# Side-chain replacements in a minibinder against a DUF2063 protein

A helical tyrosine, against which the binder's first helix rests, marks the modelled binding site on the target, a DUF2063 domain-containing protein from Comamonadaceae.

Target sequence: MNAAATLPLPPQAQSQQGHQTEASTAAFYDYVRGRTDEVPPGYTEAGLRVYRYLVYLGASQMIEAHHPALRAQLGEQDWRTLIEAFVRDSQWQSNFYEDLNDAFTDFLARASQ

Starting 88-residue minibinder: MLNEEQLEKRLEEKGEEFAEKIAKVAGLTKEEVLEILEEAKKIEPVSGEEIKAIYEVFYKYYGGNEELVLNLLFIEVSPIQFFKDKKQ

Structure prediction before any mutation:
């Protein structure tokens, strides 16, 4: 089962191309997480924009499920800013079902320093 | 819980729903987004059996929120990252 790999997803290009796959993988995840706007080689910007949105949407909905009171306290823009920062700056990994709450709690603790 | 036939139908409906939202964010038309999603399926198709297995995992964690389960399922089985830009 590979549901845990929604964020971050496994790189696809390695099965097709076979070169620069580790650097291309890191650049892909940096873009999708919102850490850069530079388009990595081998990808279309349109596809990357779509995937960045889906990653944000998944994170937003999962965090709301675990933190409904926080969602209710924030306006839509403040919520979006928070979730985008979490996706960009947190240690959230491919096993997000099991460690999502820990990752988000840790992110909030670091942000409040 | 949904069976395989019901899941297939619900994922098609999610594809239409997400295509409109994605189009606005990505600066594309709905038709362009649907074409991208269809191309991704050809490159790395996900079997109905695999889809159901992934669904059951999401259902275990979020079963009381059917819309969340279906959204997460669609996101997981959409291999958009497989699109490659040939204009390097």
């Amino acid at each position: 089962m590979n549901a845990a790999a929604t964020l971050p997803l496994p790189p696809q290009a390695q099965s097709q191309q076979g070169h620069q796959t580790e650097a291309s993988t890191a650049a892909f995840y940096d873009y999708v997480r919102g850490r850069t706007d530079e388009v990595p080689p081998g990808y279309t910007e349109a596809g990357l924009r779509v995937y960045r949105y889906l990653v944000y949407l998944g994170a937003s909905q999962m965090i709301e499920a675990h933190h409904p009171a926080l969602r209710a306290q924030l306006g839509e823009q403040d919520w979006r800013t928070l979730i985008e920062a979490f996706v960009r700056d947190s240690q959230w990994q491919s096993n997000f079902y099991e460690d999502l709450n820990d990752a988000f709690t840790d992110f909030l603790a670091r942000a409040s320093q | 819980m949904l069976n395989e036939e019901q899941l297939e139908k619900r994922l098609e409906e999610k594809g239409e729903e997400f295509a409109e939202k994605i189009a606005k964010v990505a600066g594309l038309t709905k038709e362009e987004v649907l074409e991208i999603l269809e191309e991704a399926k050809k490159i790395e198709p996900v079997s109905g059996e695999e889809i159901k297995a992934i669904y059951e995992v999401f259902y275990k964690y979020y079963g009381g929120n059917e819309e969340l389960v279906l959204n997460l399922l669609f996101i997981e089985v959409s291999p958009i990252q497989f699109f490659k830009d040939k204009k390097q």

The effect of each replacement is inferred from predictions of the interface, so structures and outcomes alike are computed rather than measured.

That tyrosine, Tyr53, shares a helical stretch of the target with Val50, Tyr51, Leu54 and Leu57. The binder also reaches target loops around Thr6 and Tyr97. All replacements are in the binder, and each mutant is built from and compared with the running best, initially the starting design.

## Lys21→Arg

The Lys21→Arg mutant is predicted to bind neither more strongly nor more weakly, and is set aside. Both long, positive side chains lie against target Tyr53 from helix 1, which may explain the tie despite a shift in pose.

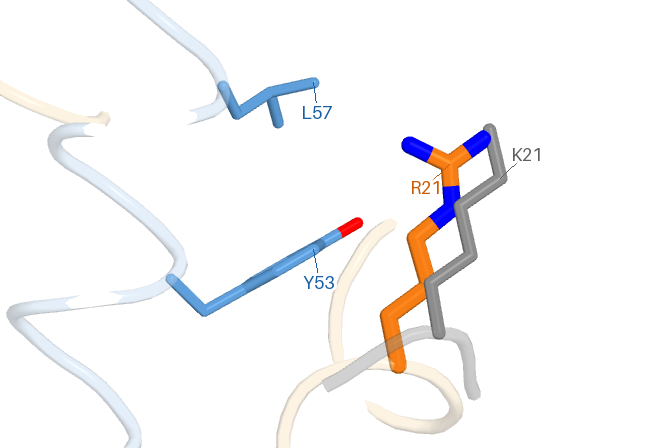
Lys21→Arg beside target Tyr53 and Leu57, with the old side chain gray, the new one orange and target residues blue. Only one of the repeated predictions is pictured each time, with dashes for its possible hydrogen bonds; some don't hold up in repeat predictions, and the text doesn't count them.

## Ile22→Trp

With Ile22→Trp, the binder is expected to bind less readily, so isoleucine stays. From helix 1, Ile22 nestles against target Val50, Tyr53 and Leu54, whereas the mutant cannot be placed reliably. The indole ring may be too large for this spot.

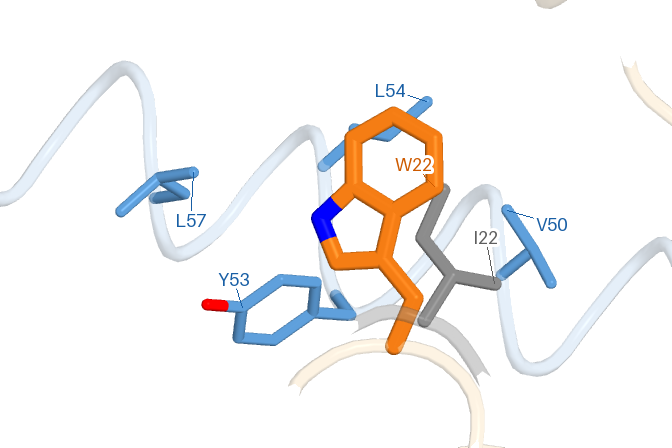
Ile22→Trp with target Val50, Tyr53, Leu54 and Leu57.

## Phe58→Trp, Ile75→Tyr and Lys84→Phe

For Phe58→Trp, Ile75→Tyr and Lys84→Phe together, predicted binding gets worse, and none is kept. Beforehand, Phe58 in helix 3 meets target Ala3 and Tyr97, while in helix 4 Ile75 meets target Leu54 and Leu57, and Lys84 target Gly42. The mutant has no dependable pose. Added bulk is a plausible cause, but no single replacement can be blamed.

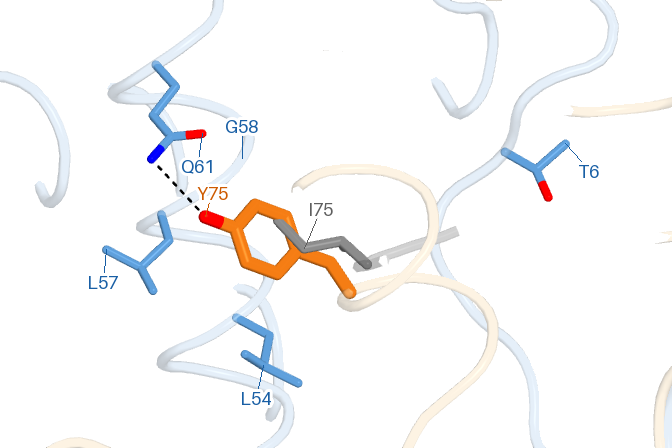
Ile75→Tyr with target Leu54, Leu57, Gly58 and Gln61.

## Lys84→Arg

The Lys84→Arg mutant is modelled as about equal to the running best and is not retained. Lysine touches target Gly42, while arginine, in a shifted pose, finds no lasting partner. The original contact probably contributes little.

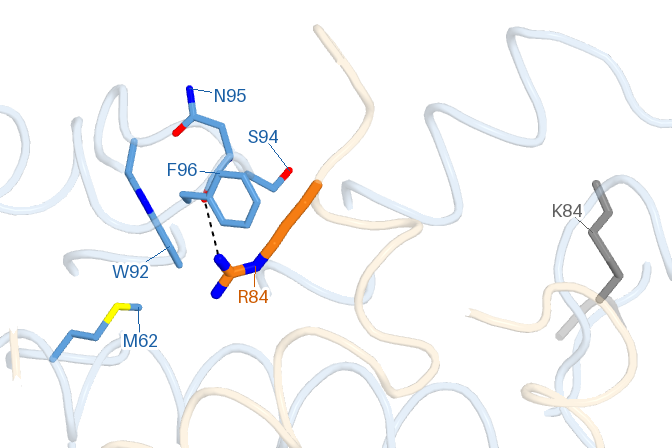
Lys84→Arg, with the old binder laid onto the new pose, and target Met62, Trp92, Ser94, Asn95 and Phe96.

## Glu76→Tyr

Carrying Glu76→Tyr, the binder is predicted to bind as before, and glutamate remains. This helix 4 position gives up a hydrogen bond to target Thr6 and instead lays a ring against target Leu7 and Pro8, apparently an even trade.

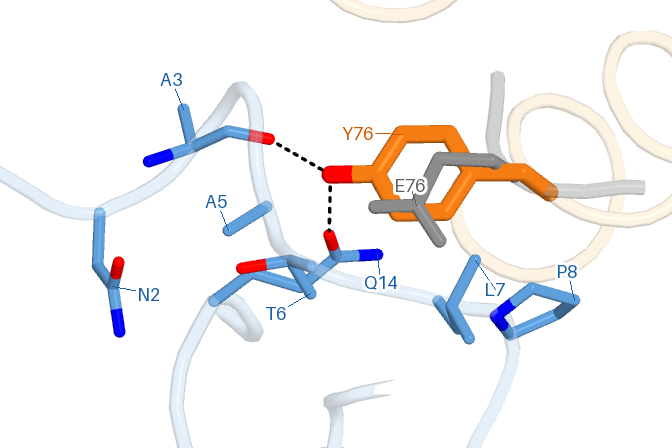
Glu76→Tyr near target Thr6, Leu7 and Pro8.

## Val25→Gly

With Val25→Gly, predicted binding gets better, and this mutant becomes the running best. Valine in helix 1 presses on target Tyr53, whereas glycine only grazes target Tyr53 and Arg80. The pose shifts, bringing binder Ala26 against target Arg49 and binder Ile36 against target Ala46 and Gly47. Removing the side chain may let neighbouring residues settle closer.

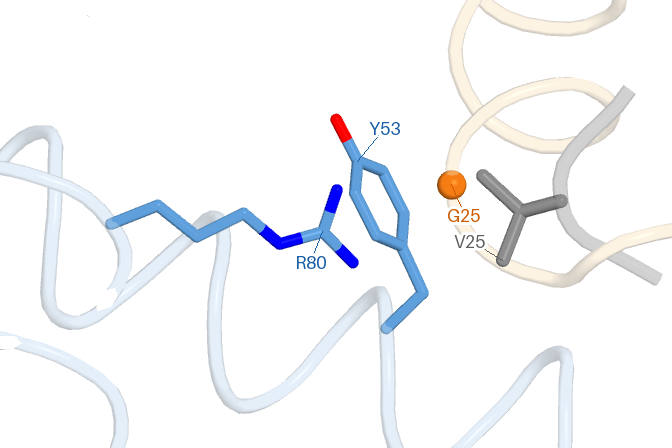
Val25→Gly with target Tyr53 and Arg80.

## Pro79→Leu

The Pro79→Leu mutant is the stronger predicted binder and is carried forward. Both residues contact target Tyr51 from helix 4, so the contacts alone do not explain the gain, though the pose moves. Leucine restores a backbone amide hydrogen and offers a longer nonpolar side chain, either of which could help.

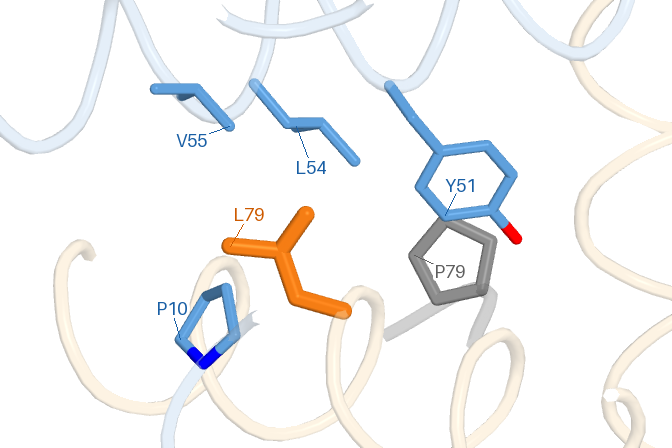
Pro79→Leu, with the old binder laid onto the new pose, and target Pro10, Tyr51, Leu54 and Val55.

## Ile54→Thr

Given Ile54→Thr, the binder is expected to bind much as before, and the running best stands. By now this helix 3 isoleucine only brushes target Leu7, and threonine makes no consistent contact, so there seems little to lose.

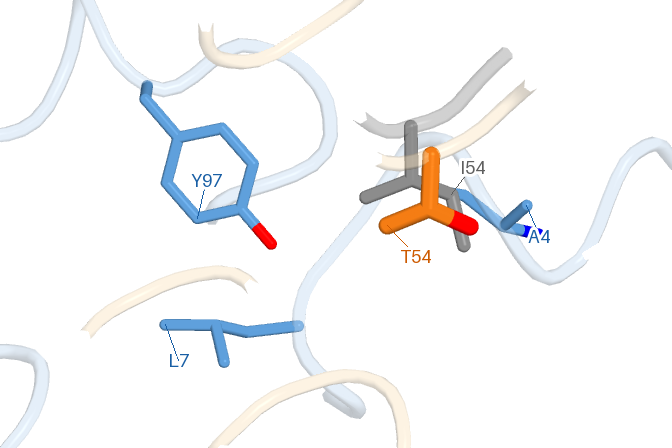
Ile54→Thr with target Ala4, Leu7 and Tyr97.

## Phe82→Leu

For Phe82→Leu, predicted binding gets far better, giving a new running best. Phenylalanine in helix 4 meets target Phe28, Tyr43 and Tyr51, while leucine sits on target Val50 and Tyr51. As the pose shifts, binder Glu76, Phe83 and Lys86 gain contacts with target Leu7, Pro10 and Gly47, respectively. The smaller side chain may let the whole helix seat more fully.

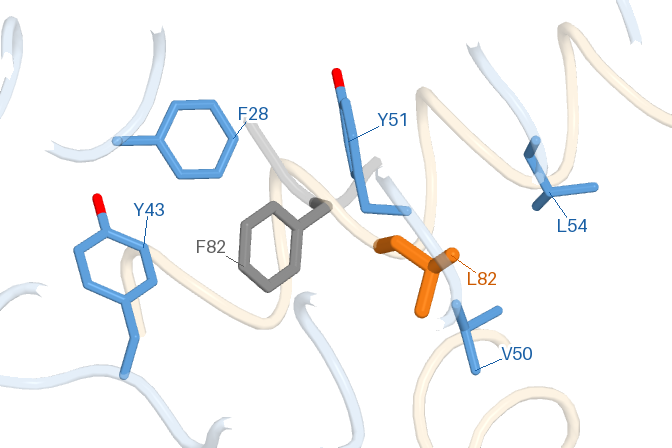
Phe82→Leu with target Phe28, Tyr43, Val50, Tyr51 and Leu54.

## Phe18→Ile

The Phe18→Ile mutant is computed to be neither stronger nor weaker, and is dropped. Phenylalanine in helix 1 rests on target Leu57, which isoleucine scarcely reaches, and binder Phe83 leaves target Pro10. Neither contact appears decisive.

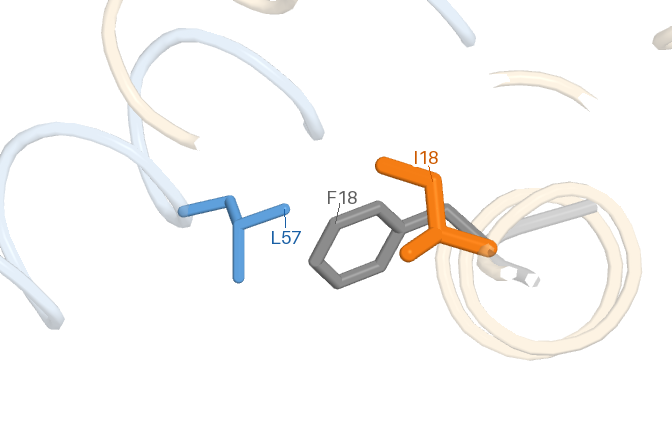
Phe18→Ile beside target Leu57.

## Ala26→Leu, Ile75→Leu and Phe83→Tyr

With Ala26→Leu, Ile75→Leu and Phe83→Tyr, the binder is predicted to bind far less readily, and all three are discarded. In helix 1, Ala26 touches target Arg49, while Leu26 adds a backbone hydrogen bond to it and spreads onto target Val50 and Tyr53. Leu75 keeps target Leu54 but loses target Leu57 and Gly58. In helix 4, position 83 moves from target Pro10 and Phe28 to target Thr25.

The pose shifts too, separating binder Leu79 from target Leu54 and binder Leu82 from target Val50. Poorer nonpolar packing along helix 4 is a likely cause, although the replacements cannot be judged individually.

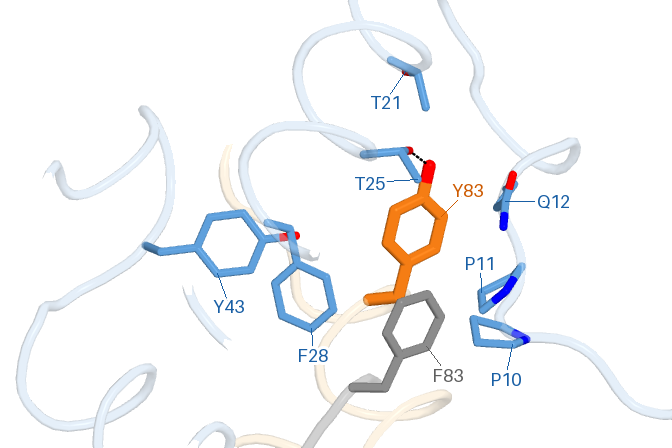
Phe83→Tyr near target Pro10, Thr25, Phe28 and Tyr43.

## Gly27→Trp, Glu76→Val and Leu79→Ser

For Gly27→Trp, Glu76→Val and Leu79→Ser, predicted binding gets far worse, and the running best is unchanged. Loop position 27 only skims target Arg49 either way. Glu76 lies along target Thr6, Leu7 and Pro8 and hydrogen-bonds to the Leu7 backbone, whereas valine hardly reaches target Pro8 and Tyr97. Leu79 covers target Pro8, Tyr51, Leu54 and Val55, and serine loses Leu54 and Val55. The missing hydrogen bond and the uncovered nonpolar patch may both contribute.

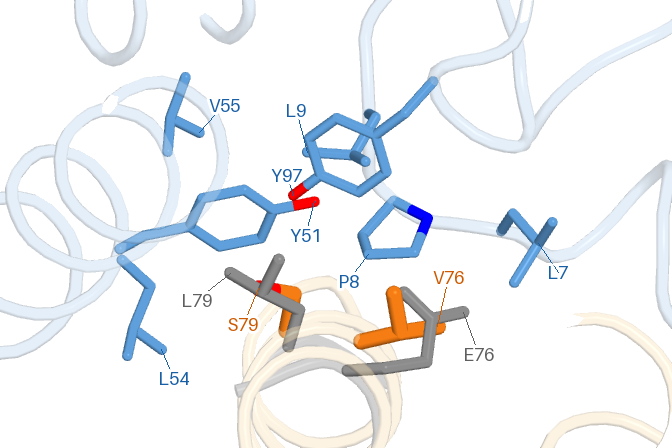
Leu79→Ser and Glu76→Val with target Leu7, Pro8, Tyr51, Leu54, Val55 and Tyr97.

## Lys21→Glu, Tyr59→Lys and Glu76→Gln

The mutant combining Lys21→Glu, Tyr59→Lys and Glu76→Gln has about the same predicted strength and is not kept. Glu21 adds a hydrogen bond to the existing contact with target Tyr53, and position 59 in helix 3 has no stable partner before or after. Gln76 still touches target Leu7 but hydrogen-bonds to target Tyr97 instead. The polar contacts seem to rearrange without net benefit.

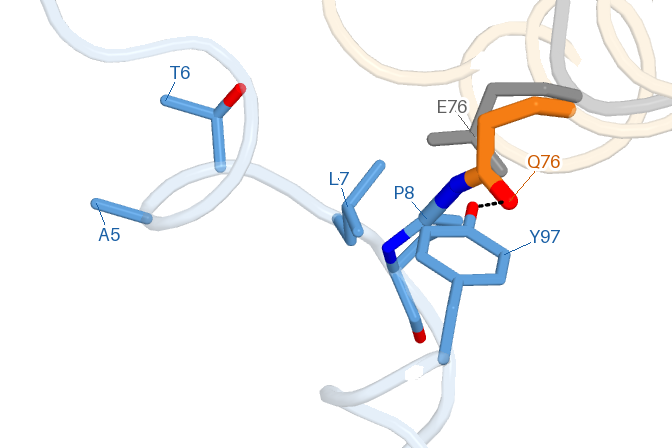
Glu76→Gln with target Ala5, Thr6, Leu7, Pro8 and Tyr97.

## Ser78→Ala

Bearing Ser78→Ala, the binder is expected to bind as before, so serine stays. Either small residue in helix 4 makes only glancing contact with target Leu54, suggesting that the hydroxyl matters little.

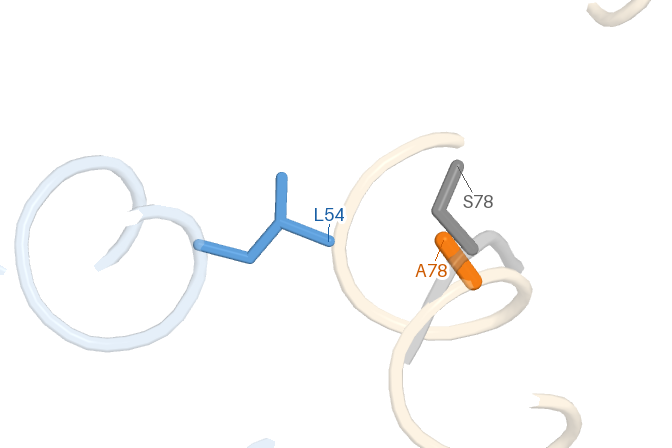
Ser78→Ala beside target Leu54.

## Glu76→Asp

For Glu76→Asp, predicted binding stays where it was, and glutamate is retained. The shorter acid still contacts target Leu7, while its hydrogen bond moves from that residue's backbone to the backbone of target Thr6. This loop appears to accommodate either length.

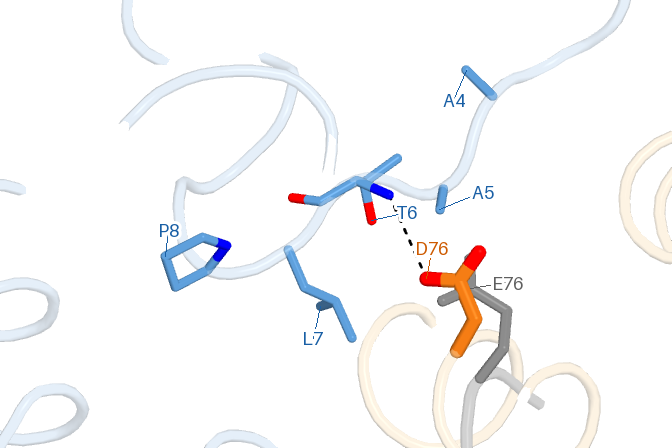
Glu76→Asp with target Ala4, Ala5, Thr6, Leu7 and Pro8.

## Phe58→Ile, Asp85→Tyr and Lys86→Ala

The mutant with Phe58→Ile, Asp85→Tyr and Lys86→Ala is the stronger predicted binder and becomes the running best. Ile58 leans on target Tyr97, which Phe58 by now only grazes. In helix 4, Tyr85 reaches target Gly47, where aspartate lacks a regular partner. Lys86 meets target Tyr43 and Gly47, while Ala86 fits against target Gly47 and Leu48 and forms a backbone-to-backbone hydrogen bond with target Thr44. A closer approach of the helix end may help, but the gain belongs to the set.

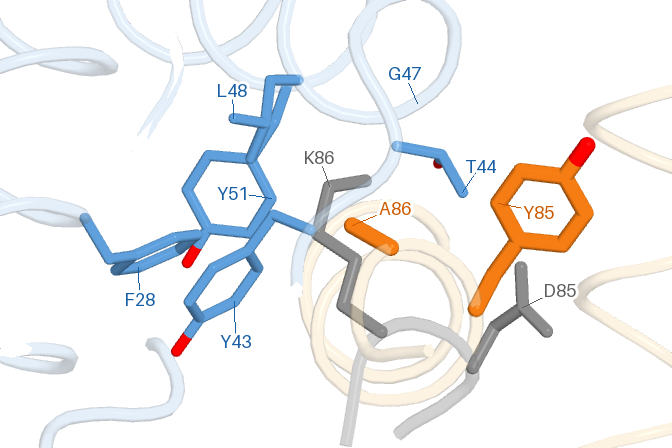
Lys86→Ala and Asp85→Tyr with target Tyr43, Thr44, Gly47 and Leu48.

## Lys21→Glu, Glu39→Ala and Leu72→Ile

With Lys21→Glu, Glu39→Ala and Leu72→Ile, the binder is predicted to bind as before, and none is adopted. Glu21 hydrogen-bonds to target Tyr53, which lysine now only brushes, and position 39 in helix 2 remains without a steady partner. Ile72 in helix 4 keeps leucine's contact with target Met62 and adds target Phe96. Losses elsewhere, including the hydrogen bond from binder Gln88 to the target Tyr43 backbone, may offset these gains.

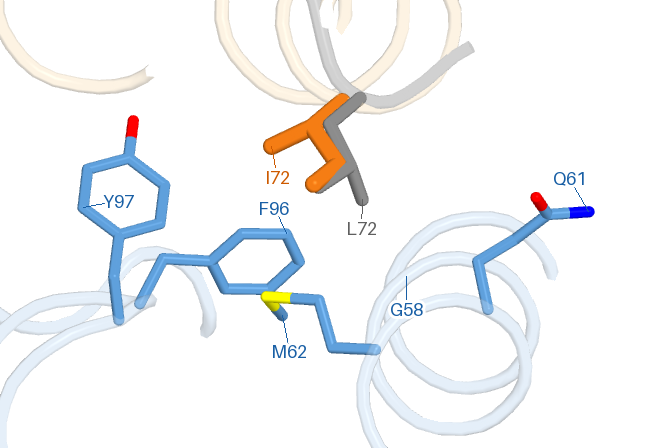
Leu72→Ile with target Gly58, Gln61, Met62, Phe96 and Tyr97.

## The resulting design and its interface

The best design overall carries Val25→Gly, Phe58→Ile, Pro79→Leu, Phe82→Leu, Asp85→Tyr and Lys86→Ala. It is predicted to bind far better than the start, with a confidently modelled interface.

Final sequence: MLNEEQLEKRLEEKGEEFAEKIAKGAGLTKEEVLEILEEAKKIEPVSGEEIKAIYEVIYKYYGGNEELVLNLLFIEVSLIQLFKYAKQ

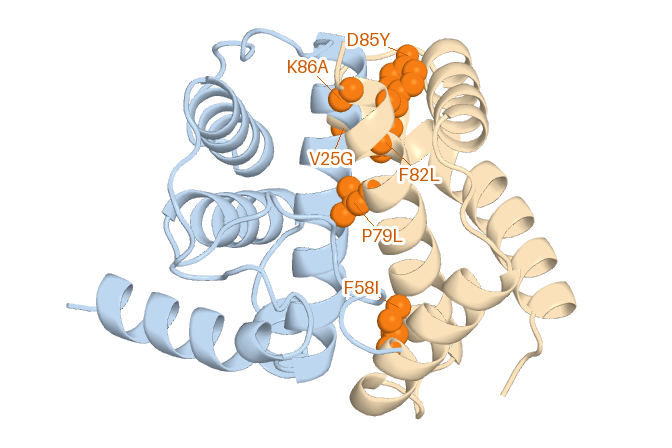
The final complex, with the target pale blue, the binder pale orange and side chains that differ from the start as orange spheres.

The predictions favor a binder whose helix 4 lays medium-sized aliphatic side chains along the target's nonpolar helical face. Binder Ile75 covers target Leu54, Leu57 and Gly58, Leu79 bridges target Pro8 and Tyr51, and Leu82 sits on target Val50 and Tyr51, with Phe83 on target Phe28. On helix 1, they favor isoleucine at 22 and glycine at 25, near target Tyr53. Binder Ile58, Tyr85 and Ala86 are favored as a group.

Around this core, binder Tyr62 and Asn71 hydrogen-bond to target His66 and Gln61, though neither is varied here. Binder position 76 accepts several side chains capable of hydrogen bonding, and position 21 appears to tolerate either charge. The predictions argue against tryptophan at binder position 22, proline at 79 and phenylalanine at 82. Less certainly, since the evidence comes from combined replacements, they also disfavor exchanging Ile75 for tyrosine or leucine, or placing a small polar residue at 79.